# A helical minibinder against the antitoxin HicB

The target is the antitoxin HicB from Micrococcales, possibly a single domain of it: MKRNSYELVVSREGRWWIIDVPAIDYRTQARTLSEVEKMGRSLVAGALNREEDSFDISVTIEKPADVARRLADAAELDRVALESAQQAARDRRAAARALRDAYGLSAIDSATVLGISRARIYQLLDDSERPAAEALNA

The starting design is a 72-residue minibinder: MLSREEKRKKLLELLEELKEEYEELKKTASPEEVRKKRQAAYHVLVHEAEKYFSASDPVVIDVVNRFEEEFK

Backbone model:
């Protein structure tokens, strides 16, 4: 239970997977990802003069910088899309309530003004707990 | 199953591949990156050699000597 753990930071360069071990500032490489732990373990054991079974290994595979940036951009767009959908749902509910409360429209007339079904206008005017499906109707 | 001669040939092919990459890197890389590339090449070569042979085998000794001569 009290075993040292060494991180292998792995990236692609040409025909090789480059294996950096930051804790000891040593590097090796492997032809395939399946060989990465073996190569890293061999390097650490040799560099520290330790038995290969006396420590643990964790593997972190770095994505190319341009790929990582595109994925980060996509994740941010997903976050904004979720927030935008939630705001749109709040705004639709507020619009339906305004037609009822400030302008005195019936539910049927409000549905016509908003271009939605009778079932939908009653959902928007419902003052009870909001269902998750309403958040998805963007 | 690989014969002893086939194993030796594979190690020499690996050595040549590693040398070509090393010489190409030396043209443009910092001294520190060159040092790390040499370190990685040595570890890969020895690790592969030990899959086939003991460390004391004449084949391994020859391959290591070639590495030392060629990766200066």

The binder's helix 2 lies across the target's strand residues Asp25 to Gln29 and reaches a target helix at Lys38, Met39, Ser42 and Leu43. Its helix 1 meets the target's Trp16 and the loop residues Arg15 and Arg31.

All structures and binding effects here come from computation, and none from experiment. Every mutation is in the binder, and each mutant is compared with its parent, the best design so far.

## Helix 2 across the target's strands and helix

The p.Glu33Gln mutant shows a large predicted loss. Glu33 forms a salt bridge with the target's Arg27, and glutamine keeps the shape but drops the charge. The mutant has no reliable placement on the target, suggesting that the charge helps anchor the starting design.

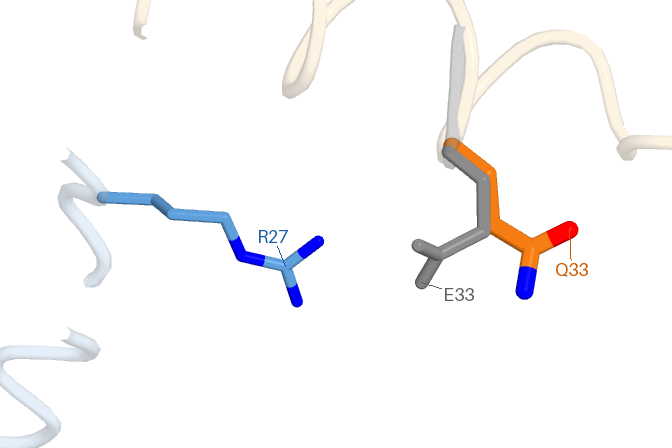
p.Glu33Gln (old side chain gray, new orange) is overlaid on the parent's pose beside the target's Arg27 (blue). Only one of the repeated predictions is pictured each time, with dashes for its possible hydrogen bonds; the text goes by what most predictions agree on, which may be fewer bonds.

Together, p.Gln39Glu, p.Val44Lys and p.His47Asn bring a large predicted loss. In the parent, Gln39 meets the target's Tyr26 and Arg27 backbone, Val44 its Trp16 and Gln29, and His47 its Lys38 and Met39. Lysine may suit a nonpolar contact poorly, but no dependable complex emerges and the three effects cannot be separated.

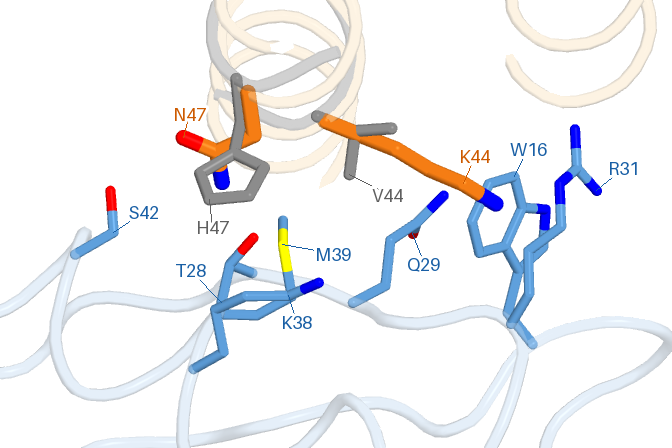
p.His47Asn and p.Val44Lys are overlaid on the parent's pose near the target's Trp16, Gln29, Lys38 and Met39.

Combining p.Glu33Ala, p.Ala40Gly and p.His47Tyr also causes a large predicted loss, leaving the pose uncertain. The acid that pairs with the target's Arg27 is gone, as is the methyl group resting on its Arg27, Thr28 and Gln29. Glycine may also loosen the helix, and tyrosine adds bulk near the target's Met39.

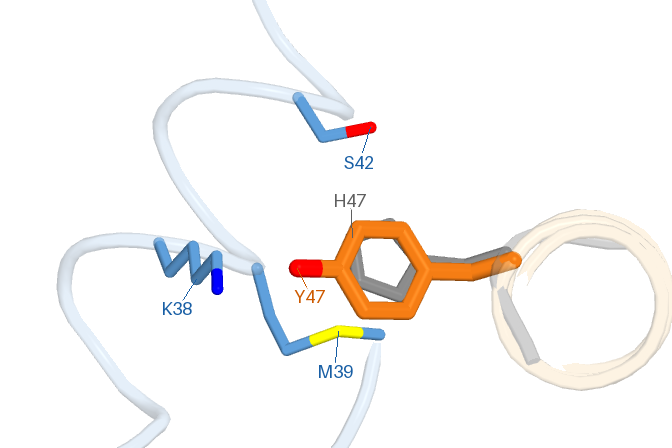
p.His47Tyr is shown with the target's Lys38, Met39 and Ser42.

## Around the target's Trp16 and Asp25

For p.Glu21Ser, the predicted loss is large. Glu21, on helix 1, hydrogen-bonds to the target's Trp16. Serine is probably too short to reach, and the mutant finds no settled position.

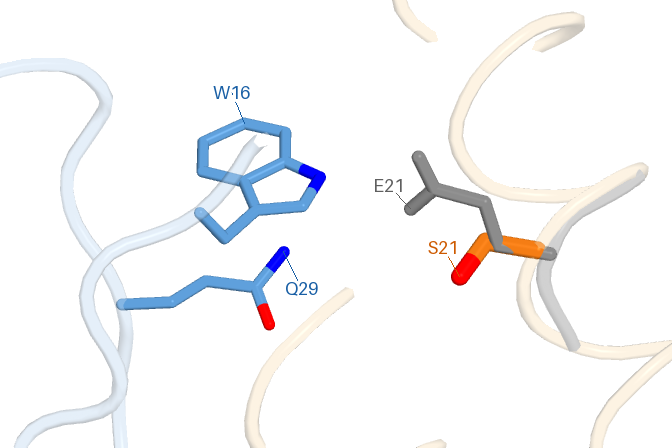
p.Glu21Ser is overlaid on the parent's pose with the target's Trp16 and Gln29.

The p.Arg35Asn mutant suffers a large predicted loss and cannot be placed reliably. Arg35, on helix 2, only grazes the target's Asp25, so the contacts do not explain the size of this effect.

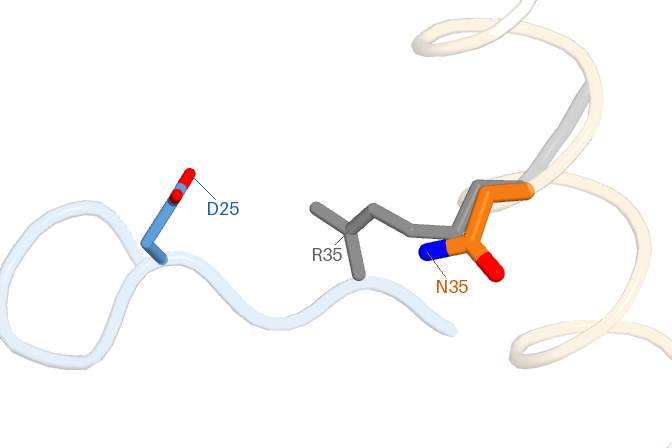
p.Arg35Asn is overlaid on the parent's pose near the target's Asp25.

With p.Leu14Asp comes another large predicted loss. Leu14, on helix 1, rests against the target's Trp16. Aspartate puts a charge in place of that nonpolar surface, a likely mismatch, and no convincing pose remains.

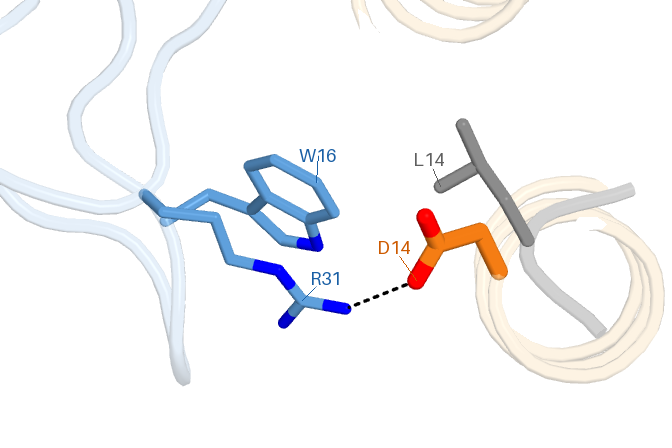
p.Leu14Asp is shown with the target's Trp16 and Arg31.

The p.Val44Phe mutant gives a predicted gain. Valine touches the target's Trp16 and Gln29, while phenylalanine keeps both and also reaches its Arg31 and Met39. The ring appears to fill space between the target's strands and helix. This mutant becomes the parent.

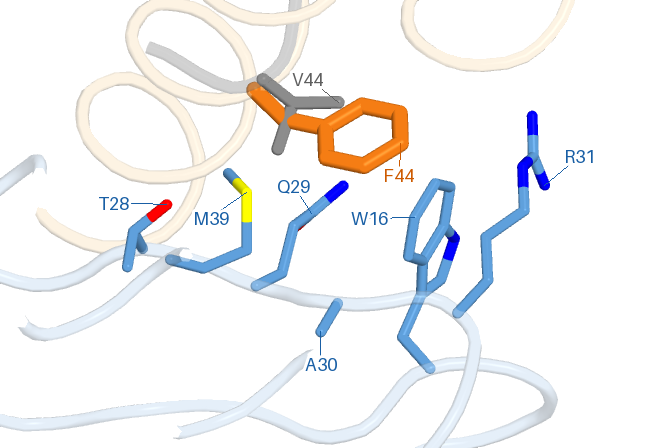
p.Val44Phe is shown among the target's Trp16, Gln29, Arg31 and Met39.

A large predicted loss follows p.Leu25Ile, p.Lys36Glu and p.Lys37Val together. Leu25 has no lasting target contact, Lys36 lies against the target's Arg27 despite their like charges, and Lys37 hydrogen-bonds to its Gln29. Valine cannot make that bond, and isoleucine and valine both favor helices less, but with no trustworthy pose the cause stays open.

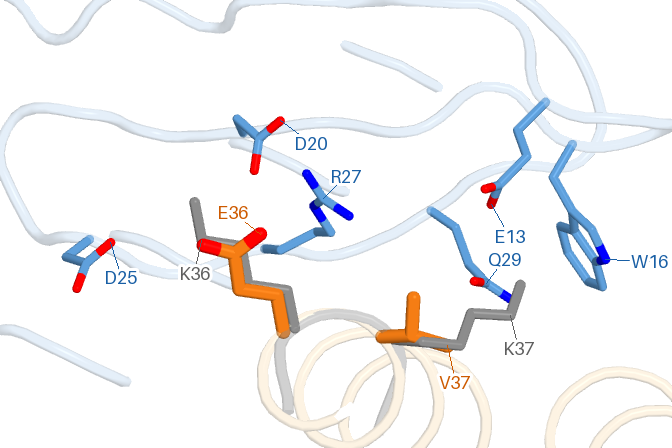
p.Lys37Val and p.Lys36Glu are overlaid on the parent's pose near the target's Asp25, Arg27 and Gln29.

The p.Leu14Phe mutant produces a large predicted loss. Leucine only brushes the target's Trp16 and Arg31 in this parent, whereas phenylalanine packs against both. New contacts appear elsewhere, but the binder's Glu17 loses its salt bridge to Arg31, Leu18 leaves Trp16, and His43 stops packing against the target's Ser42. The ring seems to displace more useful interactions.

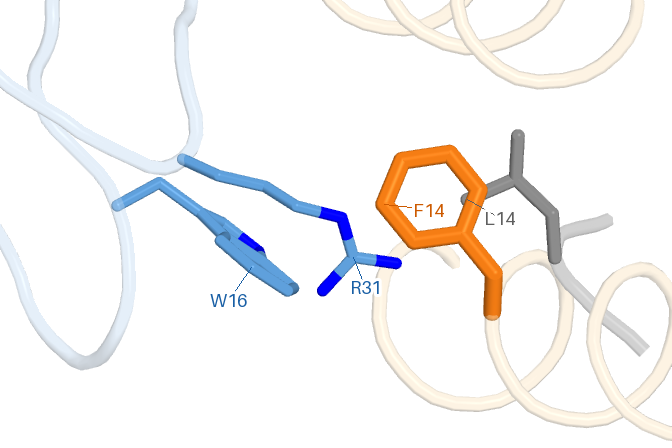
p.Leu14Phe is shown with the target's Trp16 and Arg31.

## The target's helix and flanking arginines

Introducing p.His47Phe leads to a predicted loss. Phenylalanine keeps histidine's contacts with the target's Lys38 and Met39 and adds its Ser42, but the binder's Lys37 loses its hydrogen bond to the target's Gln29. A small, polar ring may suit this spot better.

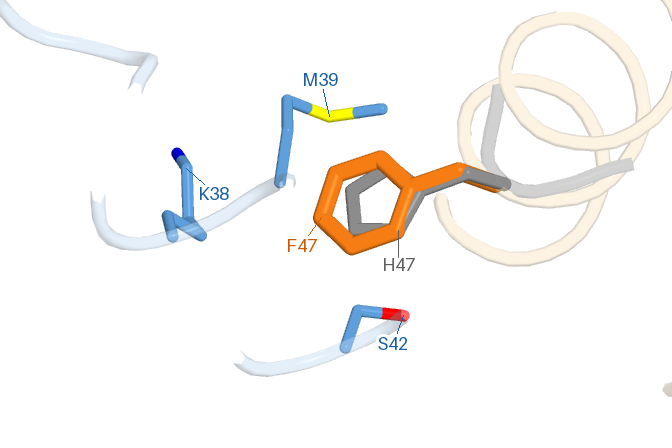
p.His47Phe is shown with the target's Lys38, Met39 and Ser42.

For p.Glu17Gln, there is a large predicted loss. Glu17 pairs with the target's Arg31, whereas neutral glutamine holds no steady contact and the binder sits differently. The salt bridge probably helps orient helix 1.

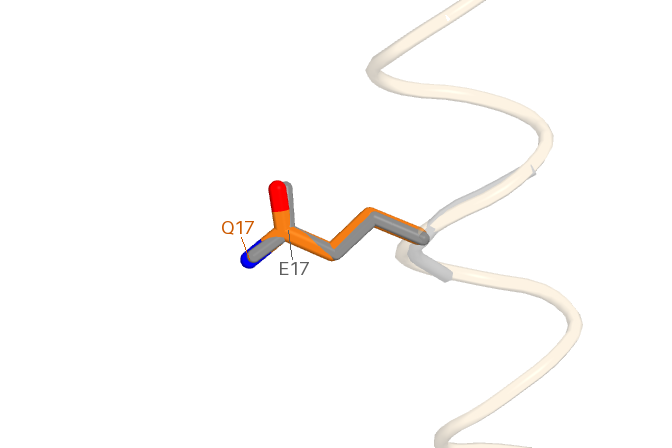
p.Glu17Gln is shown with the parent overlaid on the mutant's pose, with no target residue near enough to draw.

The p.Lys36Val mutant incurs a large predicted loss. Valine still touches the target's Arg27 and removes the like-charge pairing. However, the binder's Glu33 loses its bridge to Arg27, Gln39 shifts from that residue's backbone to its side chain, and His43 leaves the target's Met39. A short, branched residue may fit this helical position poorly.

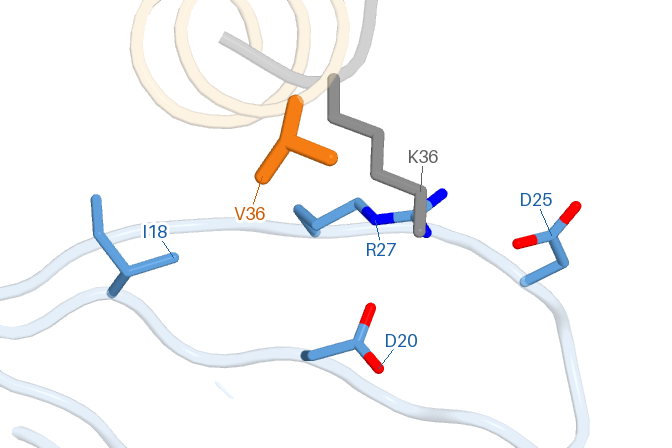
p.Lys36Val is shown with the target's Ile18, Asp20, Asp25 and Arg27.

Made together, p.Glu21Met, p.Lys36Arg and p.Lys51Trp yield a large predicted loss and no credible pose. Methionine cannot reproduce Glu21's salt bridge to the target's Arg15 or its hydrogen bond to Trp16. Arginine keeps a positive charge beside the target's Arg27, and tryptophan replaces one near its Lys38. Glu21 is a plausible cause, though not isolated here.

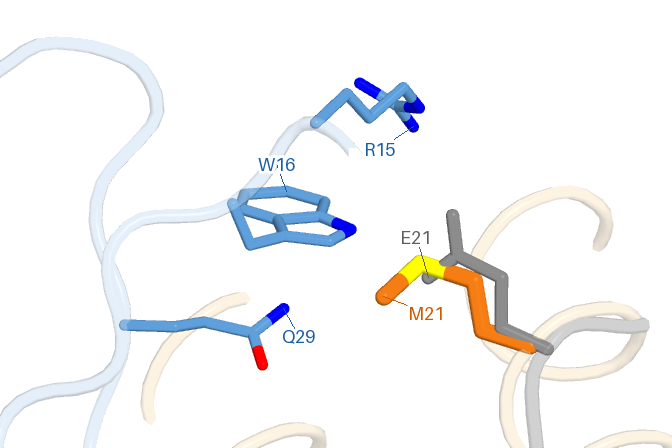
p.Glu21Met is overlaid on the parent's pose with the target's Arg15, Trp16 and Gln29.

## The Trp16 patch and the middle of helix 2

With p.Leu18Ile, predicted binding is essentially unchanged, and the parent stays. Leucine packs against the target's Trp16, while isoleucine only skims Trp16 and Gln29. The binder's Glu33, Gln39 and His43 change contacts just as with p.Lys36Val, so those shifts alone do not explain that earlier loss.

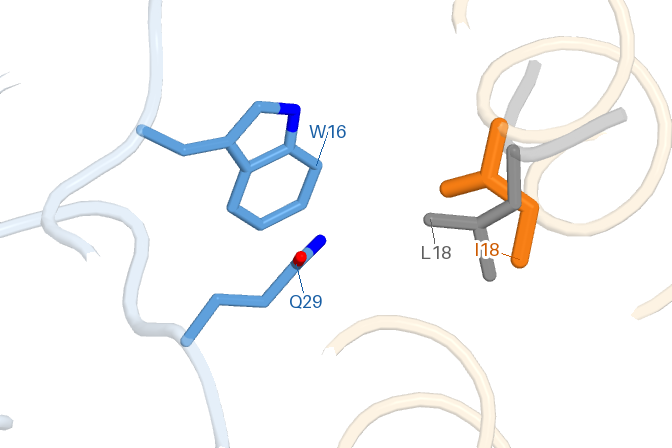
p.Leu18Ile is shown with the target's Trp16 and Gln29.

The combination of p.Glu17Lys, p.Lys37Ile and p.Ala40Phe results in a large predicted loss, with no reliable complex. It reverses the charge facing the target's Arg31, removes a hydrogen bond to its Gln29, and puts a ring where alanine fits closely against its strand. Any of these could contribute.

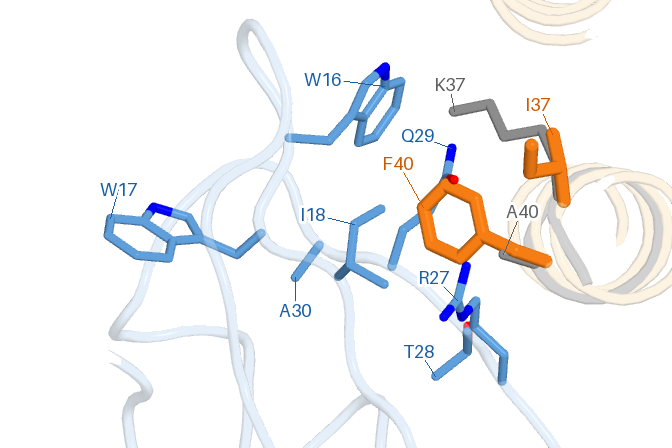
p.Ala40Phe and p.Lys37Ile are overlaid on the parent's pose near the target's Trp16, Arg27, Thr28 and Gln29.

Combining p.Leu25Lys, p.Arg35Lys and p.Phe44Tyr brings a predicted gain. Lys25 forms a salt bridge with the target's Glu13, where leucine had no steady contact. Lys35 gives up the bridge that Arg35 makes to the target's Asp25 in this parent. Tyr44 retains the target's Trp16, Gln29 and Met39 but not Arg31, and the binder's Lys37 loses its bond to Gln29. The new charge pair may drive the gain, although no mutant tests it alone. All three mutations pass into the new parent.

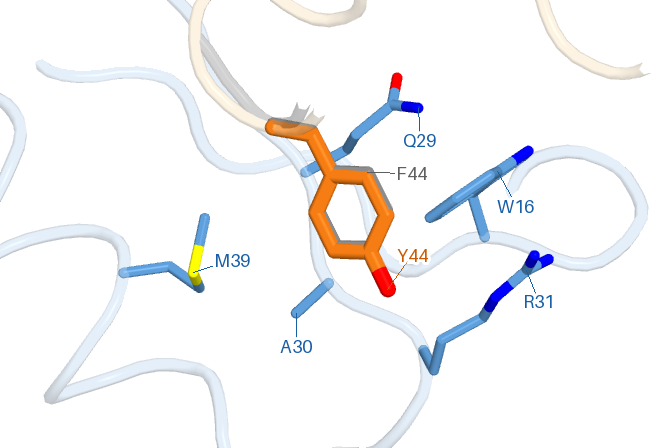
p.Phe44Tyr is shown among the target's Trp16, Gln29, Arg31 and Met39.

For p.His43Tyr, the predicted loss is large. Histidine hydrogen-bonds to the target's Thr28, Ser42 and Leu43 backbone while packing against those residues and Met39. Tyrosine touches only the target's Tyr26 and Leu43, and seems too long for this polar niche.

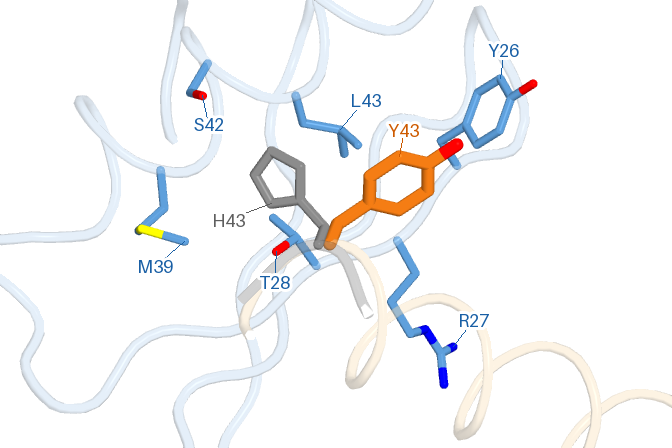
p.His43Tyr is shown with the target's Tyr26, Thr28, Met39, Ser42 and Leu43.

Together, p.Leu18Phe, p.Lys36Ala and p.Lys51Arg give a predicted loss. Phe18 still packs against the target's Trp16, and Arg51 makes no steady contact where lysine sat near the target's Lys38. Ala36 still touches the target's Arg27 but loses lysine's salt bridge and hydrogen bond to Asp25. The binder's Glu33 also loses Arg27, and Glu21 stops packing against Trp16. The lost polar contacts may matter, but the mutations' effects are not separated.

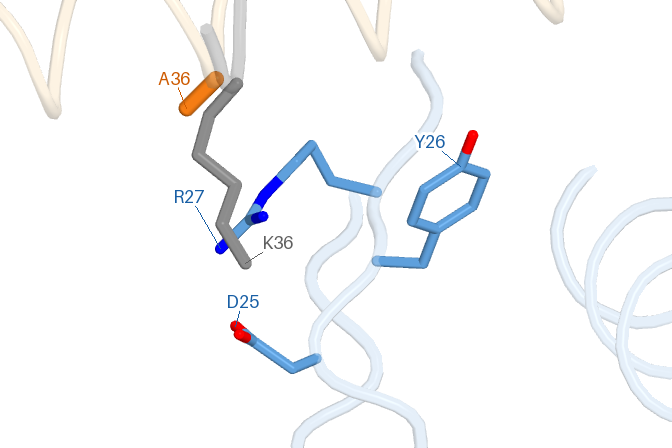
p.Lys36Ala is shown with the target's Asp25, Tyr26 and Arg27.

## What HicB wants from a binder

The best design carries p.Leu25Lys, p.Arg35Lys and p.Val44Tyr, with a confidently modelled interface and a large predicted gain over the start: MLSREEKRKKLLELLEELKEEYEEKKKTASPEEVKKKRQAAYHYLVHEAEKYFSASDPVVIDVVNRFEEEFK

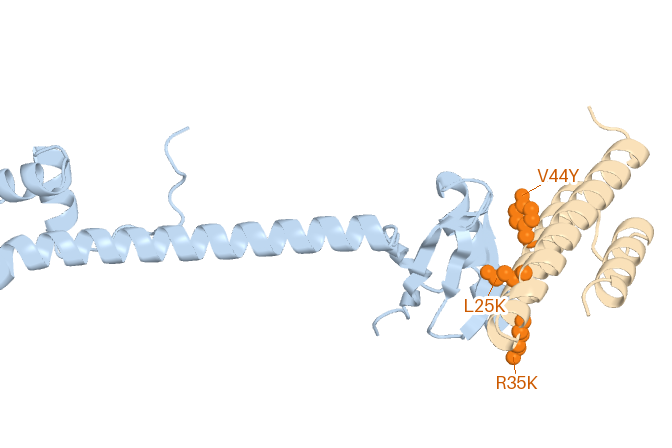
The final complex shows the target in pale blue, the binder in pale orange and the changed side chains as orange spheres.

The predictions favor an aromatic residue at binder position 44, spanning the target's Trp16, Gln29 and Met39, and histidine at 43 for hydrogen bonds to its Thr28 and Ser42. Histidine is preferred to phenylalanine at 47. Ala40 fits closely against the target's strand, though it is never changed alone. Beside the target's Trp16, leucine suits position 14, and leucine or isoleucine suits 18.

Around this core, the predictions favor complementary charges. The binder's Glu17 pairs with the target's Arg15 and Arg31, Glu33 with Arg27, and Lys36 with Asp25, while Glu21 hydrogen-bonds to Trp16. The binder's Lys25 and Lys37 both pair with the target's Glu13, though their individual value is untested.

The changes to avoid, by these predictions, are neutralizing the acids at 17 and 33, shortening 21, 35 or 36, and placing larger rings at 14, 43 or 47. Extra packing alone does not ensure a predicted gain, especially where existing polar contacts give way.